Computed variants of a nanobody against an ANTAR domain

An exposed phenylalanine on a helix, with an arginine on either side along the sequence, marks the surface this nanobody is modelled to hold. The target is an ANTAR domain-containing protein from Intrasporangiaceae; ANTAR domains are best known for binding RNA. Nothing here has been made or tested: the structures and binding effects are all computed, and whether any of these designs really binds is unknown.

Target sequence: MEPHVVAGTSPRDGVDTVFGAADDTDDHLTPVETYLLEALERLDAAESRALQLEAALAHSRDIGAAIGILMALRRLTREEAFDDLRRASMARNVKLHLLALEVVETGSISRG

Starting nanobody: EVQLVESGGGLVQAGGSLRLSCVASGIKLSYSNVAWYRQPPGNERDWVATIFSGFIFYADSVKGRFTVSRDNAKNTLYLQMNSLEPEDTATYYCWDDDNNIWGQGTLVTVSS

The predicted pose of the binder on its target:
């Protein structure tokens, strides 16, 4: 396959070549295989951290916006607005950032 | 698996200080909405303080006496309690809003 694609192989044979499942490294990884596995783990961890950070940033923006909306509409201090949001979140068993989204979208929270 | 473990509680005389710790596993506290709650003997669980993103909010009863901080490298939330009063006697809990997970609690007893 180069000479030849191994018939029936995955599309990744030429890119993600493993040095044979049971060739001369039965319970050992070569230095190259070890490096590649570690690099893939680091890449996966970096992607996971990036997604978590993006979510955290979005949640903070929504909560901050909700606090600002409640401050303006209910004439509250920042602390009072947060306390209203927190109490509603606890009473309704709804994550704080999801309740914040409701405030952003509707201009209010249901008082429970 | 997400777990929160509180520690640092104990017996202290009025006017004294304690520092509580909440060690998290399975989540990154820097990405989470986390809080301290307390339950006085025979009473309901009361909110003490919340930290999310760069904001920290305190209940009126503890403002100026309690300080929340976070050590992201140790994935640990702290509650520094100064000028303790007998009314601060309670089991203190760490709480993660995103997963609705509570720690087991650590008992603080303030004697007069």
């Amino acid at each position: 396959m180069e000479p030849h694609v191994v018939a029936g192989t995955s599309p990744r044979d030429g890119v993600d070549t493993v040095f044979g499942a049971a060739d001369d490294t039965d319970d050992h990884l070569t230095p190259v295989e070890t490096y590649l596995l570690e690099a893939l783990e680091r890449l996966d961890a970096a992607e996971s951290r990036a997604l978590q950070l993006e979510a955290a940033l979005a949640h903070s923006r929504d909560i901050g916006a909700a606090i600002g909306i409640l401050m303006a509409l209910r004439r509250l201090t920042r602390e009072e607005a947060f306390d209203d949001l927190r109490r509603a979140s606890m009473a309704r068993n709804v994550k704080l950032h999801l309740l914040a989204l409701e405030v952003v979208e509707t201009g209010s929270i249901s008082r429970g | 698996e997400v777990q929160l473990v509180e520690s640092g509680g104990g017996l202290v005389q009025a006017g004294g200080s304690l520092r509580l710790s909440c060690v998290a596993s399975g989540i990154k506290l820097s990405y989470s909405n986390v809080a301290w709650y307390r339950q006085p003997p025979g009473n309901e669980r009361d909110w003490v303080a919340t930290i999310f993103s760069g904001f920290i909010f305190y209940a009126d009863s503890v403002k100026g006496r309690f300080t929340v901080s976070r050590d992201n490298a140790k994935n640990t939330l702290y509650l520094q309690m100064n000028s303790l009063e007998p009314e601060d006697t309670a089991t203190y809990y760490c709480w993660d809003d995103d997963n609705n997970i509570w720690g087991q609690g650590t008992l603080v007893t303030v004697s007069s």

The phenylalanine is the target's F82, and the arginines are R78 and R86. In the starting model, the binder's W47, T50, F52 and F57 all touch F82. F57 also reaches R78 and E79, and F55 lies on R78. Along another helix, the binder's Y31 meets Q52, L53 and A56, while S53 hydrogen-bonds to S60. At the far edge, D97 and D98 meet the loop around K95 and L96, and W95 covers M90. Each variant below changes two binder residues in the best design so far, so a result belongs to the pair unless another variant separates them.

The first variant is F55Y/D98S. F55 touches the target's R78, and D98 makes a backbone hydrogen bond to K95. As for F55Y/D98S, the binder is predicted to end up binding far worse, and the starting design stays the best so far. The model no longer settles on one placement, so there are no new contacts to compare. One possible reason is that serine removes a negative charge close to the positive K95.

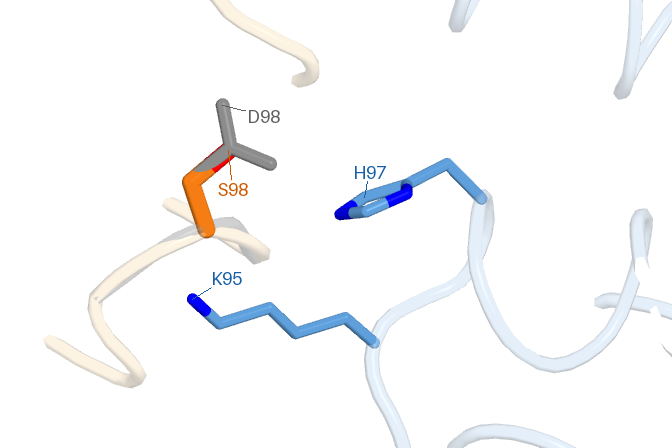
Binder replacement D98S, laid onto the earlier design's pose, near target residues K95 and H97; the old side chain is gray, the new one orange and the target blue. In every panel, a dashed line is a polar contact in that particular model; only those that persist from model to model count as bonds in the text.

The next variant is N33D/F57V. N33 sits at the edge of the target's L96, while F57 covers R78, E79 and F82. The predicted consequence of N33D/F57V for complex formation is a large loss, and the pair is dropped. The binding position becomes uncertain. Valine is much smaller than phenylalanine and probably covers too little of the surface around F82.

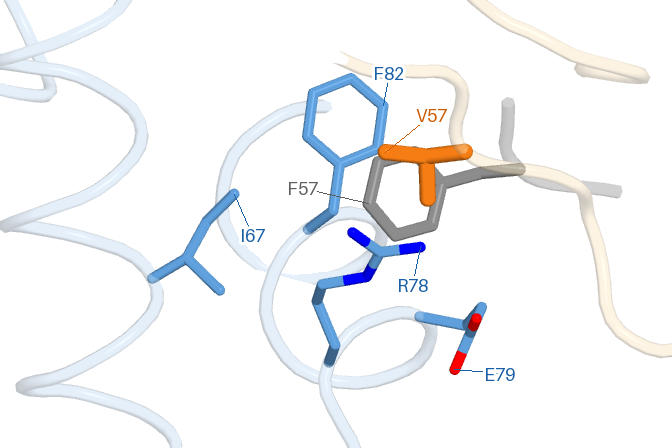
Binder replacement F57V near target residues I67, R78, E79 and F82.

T50D/F57N changes two neighbors on the same patch: T50 touches the target's F82, and F57 touches R78, E79 and F82. The variant is worth a look, because it is predicted to impair binding severely; the best design so far is unchanged. No dependable placement emerges. A likely factor is polarity, since both new side chains set polar or charged groups against an aromatic ring.

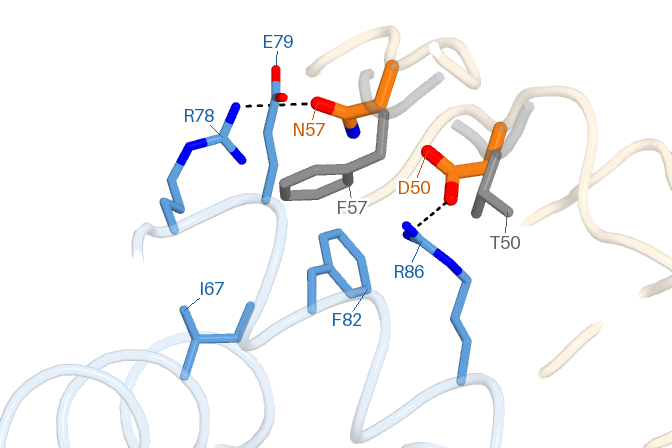
Binder replacements T50D and F57N near target residues I67, R78, E79, F82 and R86.

In S53W/D97S, the first residue starts with a hydrogen bond to the target's S60. The second, D97, lies on K95 and L96 and bonds to the backbone of L96. If S53W/D97S is engineered into this binder, the target is predicted to find it a far looser partner, and the pair is not kept. The model loses its firm placement. Tryptophan is far larger than serine and may crowd the helix around S60.

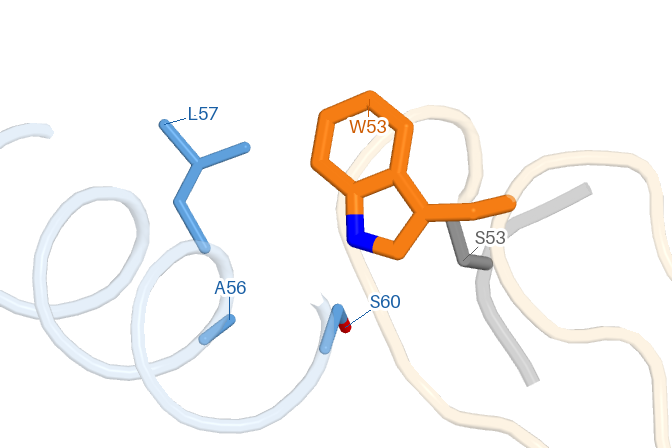
Binder replacement S53W near target residues A56, L57 and S60.

T50D/F57Y returns to the patch at F82, which both T50 and F57 touch, with F57 also on R78 and E79. As for T50D/F57Y, the binder is expected to end up binding far worse, so the best design so far remains the start. Again the pose is unreliable. Here position 57 stays aromatic, yet the drop is still large, which casts suspicion on the charge that D50 brings to F82 without proving it.

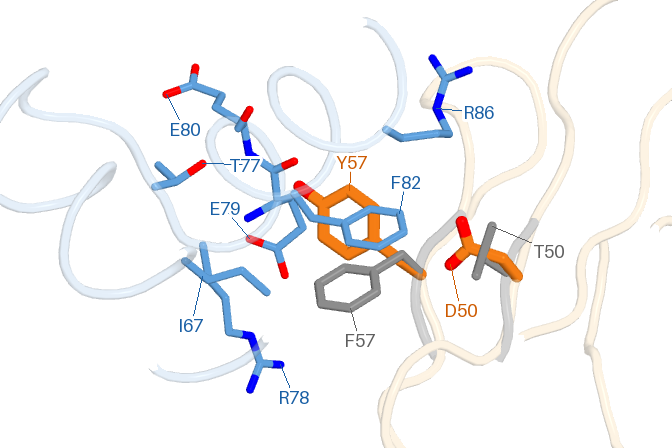
Binder replacements T50D and F57Y, laid onto the earlier design's pose, near target residues I67, T77, R78, E79, E80, F82 and R86.

T50V/N100V alters T50, in contact with the target's F82, and N100, at the edge of N93. The predicted consequence of T50V/N100V for complex formation is a large loss, and neither replacement is kept. The model gives no trustworthy contacts. Valine cannot hydrogen-bond through its side chain, which may matter at position 100 beside the polar N93; the contacts alone do not explain so large a drop.

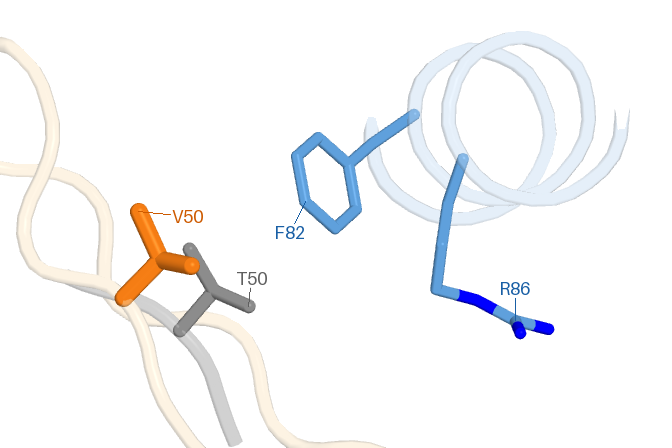
Binder replacement T50V near target residues F82 and R86.

S53D/D97E keeps polar groups at both positions. S53 bonds to the target's S60, and D97 touches K95 and L96 and bonds to the backbone of L96. This variant is worth a look, because it is predicted to impair binding, and the start remains the best design so far. The pose holds this time: D53 keeps its bond to S60, and E97 keeps the one to L96 but leaves K95. F52 gives up F82 for S60. Glutamate's extra length may suit this spot less well than aspartate.

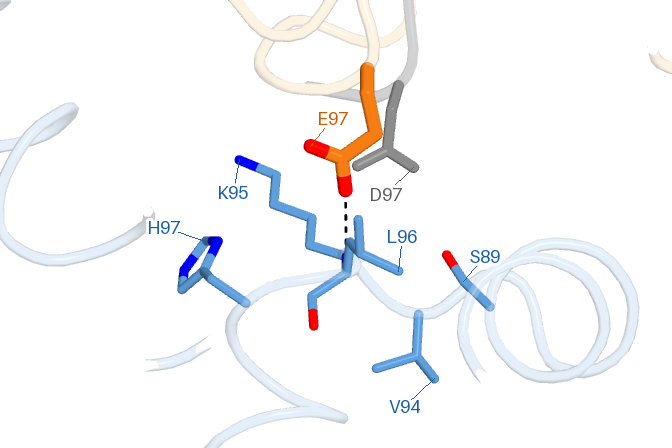
Binder replacement D97E near target residues S89, V94, K95, L96 and H97.

Y31F/S53L works along one target helix, where Y31 touches Q52, L53 and A56 and S53 bonds to S60. If Y31F/S53L is engineered into this binder, the target is predicted to find it a tighter partner. Both replacements are carried forward in a new best design so far. F31 now touches R49, Q52 and L53. The binder's L53 lies on A56 and L57, and its backbone bonds to S60. F52 gains S60, F55 gains G64 and F57 gains I67, while D97 gives up its packing on K95 and L96. Leucine's nonpolar side chain plausibly suits A56 and L57.

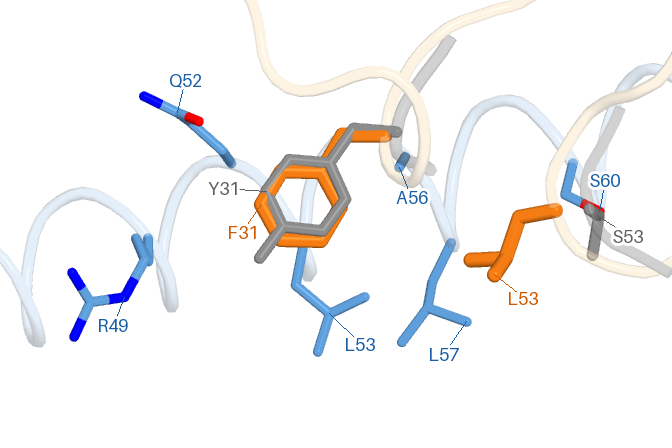
Binder replacements Y31F and S53L near target residues R49, Q52, L53, A56, L57 and S60.

F57D/D97Q starts from this new design, where F57 touches the target's I67, R78, E79 and F82, and D97 bonds to the backbone of L96. As for F57D/D97Q, the binder is predicted to end up binding far worse, and the pair is dropped. The placement is lost. Aspartate probably sits poorly at position 57, bringing a negative charge to nonpolar I67 and F82 and to E79, which is negative itself.

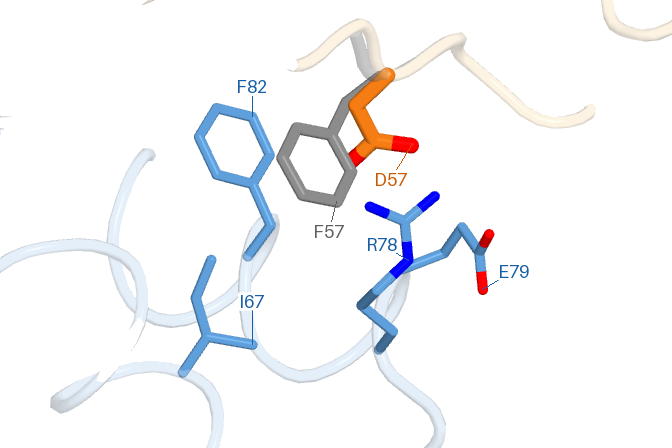
Binder replacement F57D, laid onto the earlier design's pose, near target residues I67, R78, E79 and F82.

F52Y/F55W exchanges two aromatic residues for two others. F52 touches the target's S60 and I63, and F55 touches G64. The predicted consequence of F52Y/F55W for complex formation is no real difference, so the pair is not carried forward. Y52 bonds to H59 and touches I63 and L96; W55 bonds to S60 and touches I63, G64 and I67. The binder's L53 gains H59 and S60 but loses L57 and its backbone bond to S60, while D97 regains K95. The new polar contacts may simply offset what is lost.

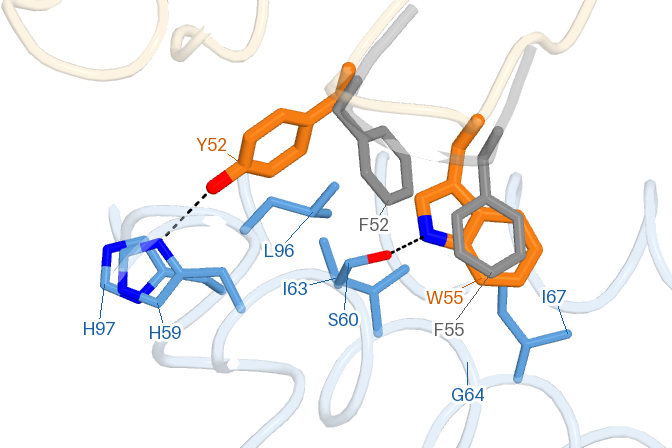
Binder replacements F52Y and F55W near target residues H59, S60, I63, G64, I67, L96 and H97.

L53W/I56N changes the binder's L53, which covers the target's A56 and L57 and bonds to S60 through its backbone, and I56, which has no steady target contact. The variant is worth a look, because it is predicted to impair binding severely; the best design so far stands. The model cannot place it firmly. As with S53W, tryptophan's bulk may be too much for this part of the helix, though I56N could contribute too.

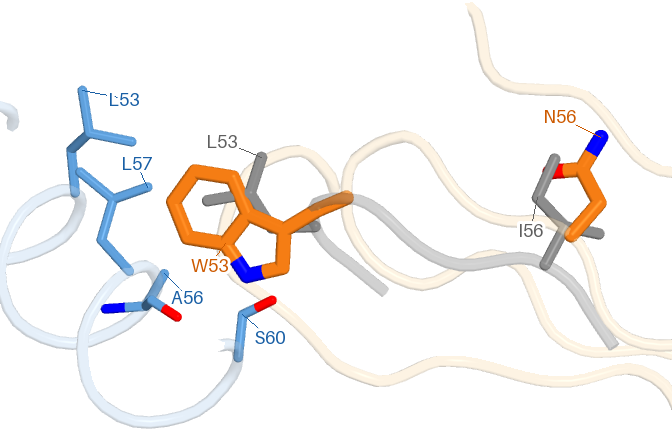
Binder replacements L53W and I56N, laid onto the earlier design's pose, near target residues L53, A56, L57 and S60.

K28T/F55M alters K28, at the margin of the target's R49 and Q52, and F55, which touches G64. If K28T/F55M is engineered into this binder, the target is expected to find it a tighter partner, and both replacements are carried forward. T28 stays only near Q52, while M55 reaches S60 and I63. F52 gains A56 and H59, and the backbone bond from the binder's L53 to S60 disappears. Methionine, nonpolar but slimmer than phenylalanine, may settle more easily beside I63.

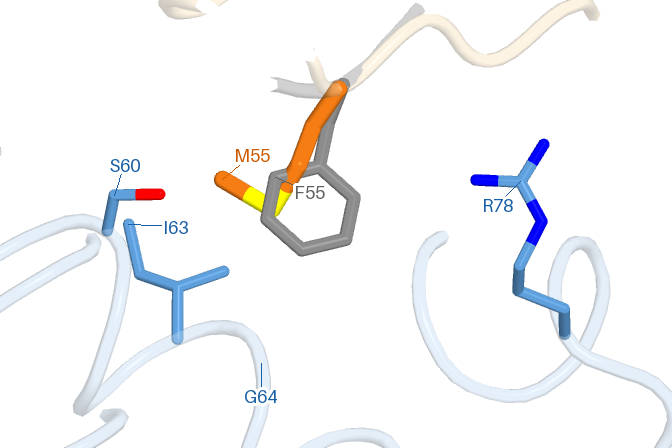
Binder replacement F55M near target residues S60, I63, G64 and R78.

F31Y/L53S restores the starting residues at two positions. F31 touches the target's R49, Q52 and L53, and the binder's L53 touches A56 and L57. As for F31Y/L53S, the binder is predicted to end up binding worse, so F31 and L53 stay. Y31 meets L53 and A56, but S53 only grazes S60. D97 gains L96, while Y37 loses a hydrogen bond to R86, F52 loses A56 and M55 loses S60. Small, polar serine probably leaves the nonpolar A56 and L57 less well covered.

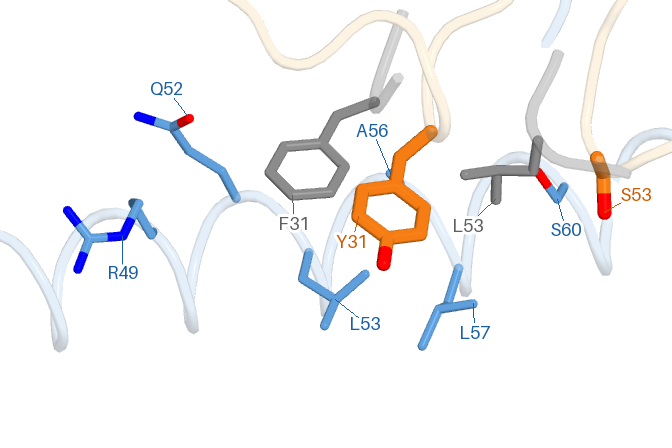
Binder replacements F31Y and L53S near target residues R49, Q52, L53, A56, L57 and S60.

F57M/Y58R changes F57, on the target's I67, R78, E79 and F82, and Y58, at the margin of E79. The predicted consequence of F57M/Y58R for complex formation is a loss, and the pair is not kept. The pose shifts. M57 touches E79, F82 and D83, and R58 finds no steady partner despite its charge being opposite to that of E79. T28 gains L53, F31 trades Q52 for A56, and N33 gains L96, but Y37 loses its bond to R86 and W47 loses F82. Methionine lacks the aromatic ring that covers I67 and R78, which may be part of the cost.

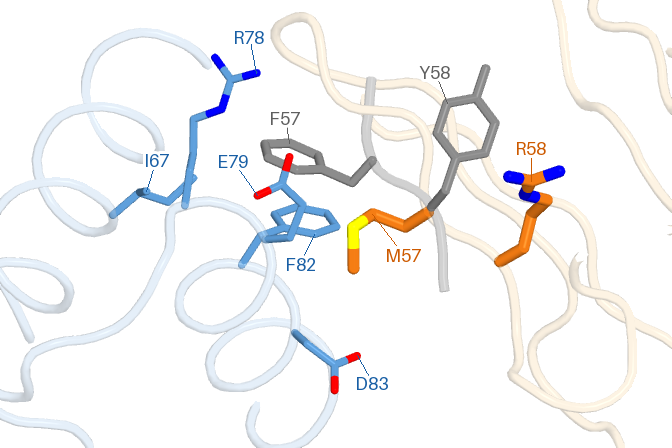
Binder replacements F57M and Y58R near target residues I67, R78, E79, F82 and D83.

L53F/F57L swaps the sizes of two binder residues: L53 touches the target's A56 and L57, and F57 touches I67, R78, E79 and F82. This variant is worth a look, because it is predicted to impair binding severely, and the best design so far is unchanged. F53 touches the target's L53, L57 and S60; the binder's L57 keeps R78, E79 and F82 but loses I67, and M55 loses S60. Leucine is smaller than phenylalanine and not aromatic, yet these modest contact changes do not fully explain so large a drop.

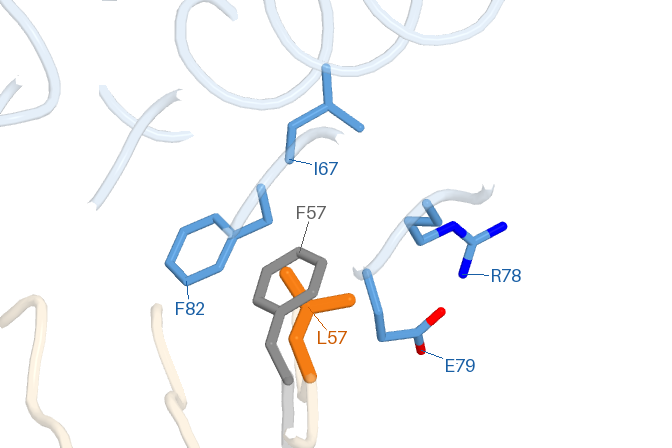
Binder replacement F57L near target residues I67, R78, E79 and F82.

N33L/G54D pairs N33, at the edge of the target's L96, with G54, which has no steady target contact. If N33L/G54D is engineered into this binder, the target is predicted to find it a tighter partner, and both replacements are carried forward. L33 now lies firmly on L96, D54 still touches nothing steadily, and the backbone bond from D98 to K95 is lost. A nonpolar side chain plausibly suits L96 better than polar asparagine; what G54D contributes is unclear.

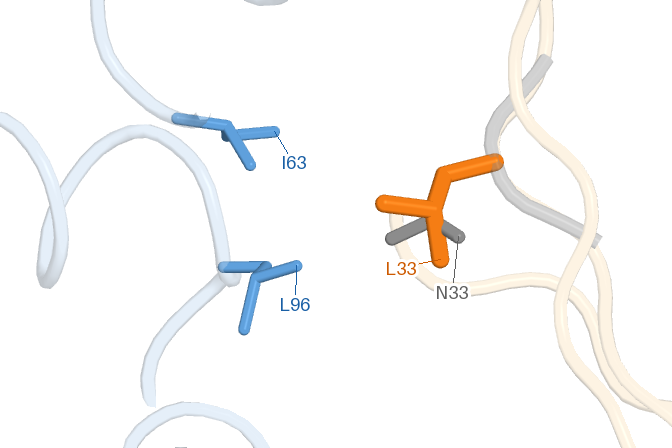
Binder replacement N33L near target residues I63 and L96.

That variant is the overall best, predicted to bind far better than the start. It carries K28T, Y31F, N33L, S53L, G54D and F55M.

Final nanobody: EVQLVESGGGLVQAGGSLRLSCVASGITLSFSLVAWYRQPPGNERDWVATIFLDMIFYADSVKGRFTVSRDNAKNTLYLQMNSLEPEDTATYYCWDDDNNIWGQGTLVTVSS

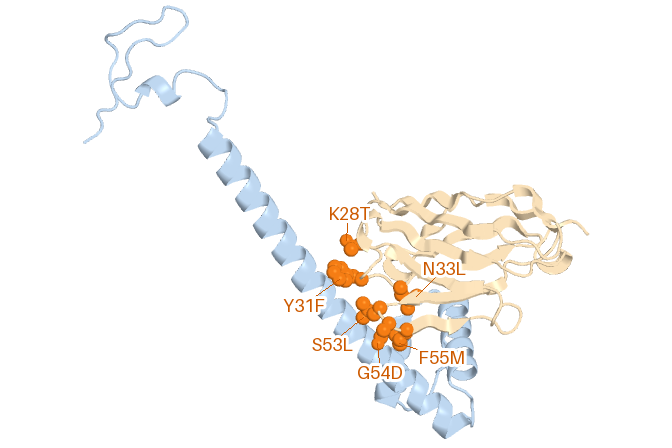
The whole final complex, with the target pale blue, the binder pale orange and the side chains that differ from the start shown as orange spheres.

What does this target want from a binder? Around F82, the predictions favor phenylalanine at position 57, where it also covers I67, R78 and E79. Valine, asparagine, tyrosine, aspartate, methionine and leucine all come out worse there, though always with a partner change. Threonine at 50 is also favored, since aspartate and valine both appear in poor pairs. Along the helix from R49 to I63, the predictions favor nonpolar side chains of moderate size: F31, L53, F52 and M55. At 53, serine seems too small and polar, aspartate is no help, and tryptophan and phenylalanine appear only in variants that do much worse. Near L96, leucine at 33 looks better than asparagine, and aspartate there is a poor prospect. At 97, aspartate, bonded to the backbone of L96, is favored over serine, glutamate and glutamine, again only in pairs. N100 now bonds to N93, Y37 bonds to R86, W47 covers F82, D83 and R86, and W95 and W102 cover M90; the tryptophans and Y37 were never varied, so their value is inferred from contacts alone. Above all, the predictions advise against placing charge on the nonpolar patches or bulk at position 53.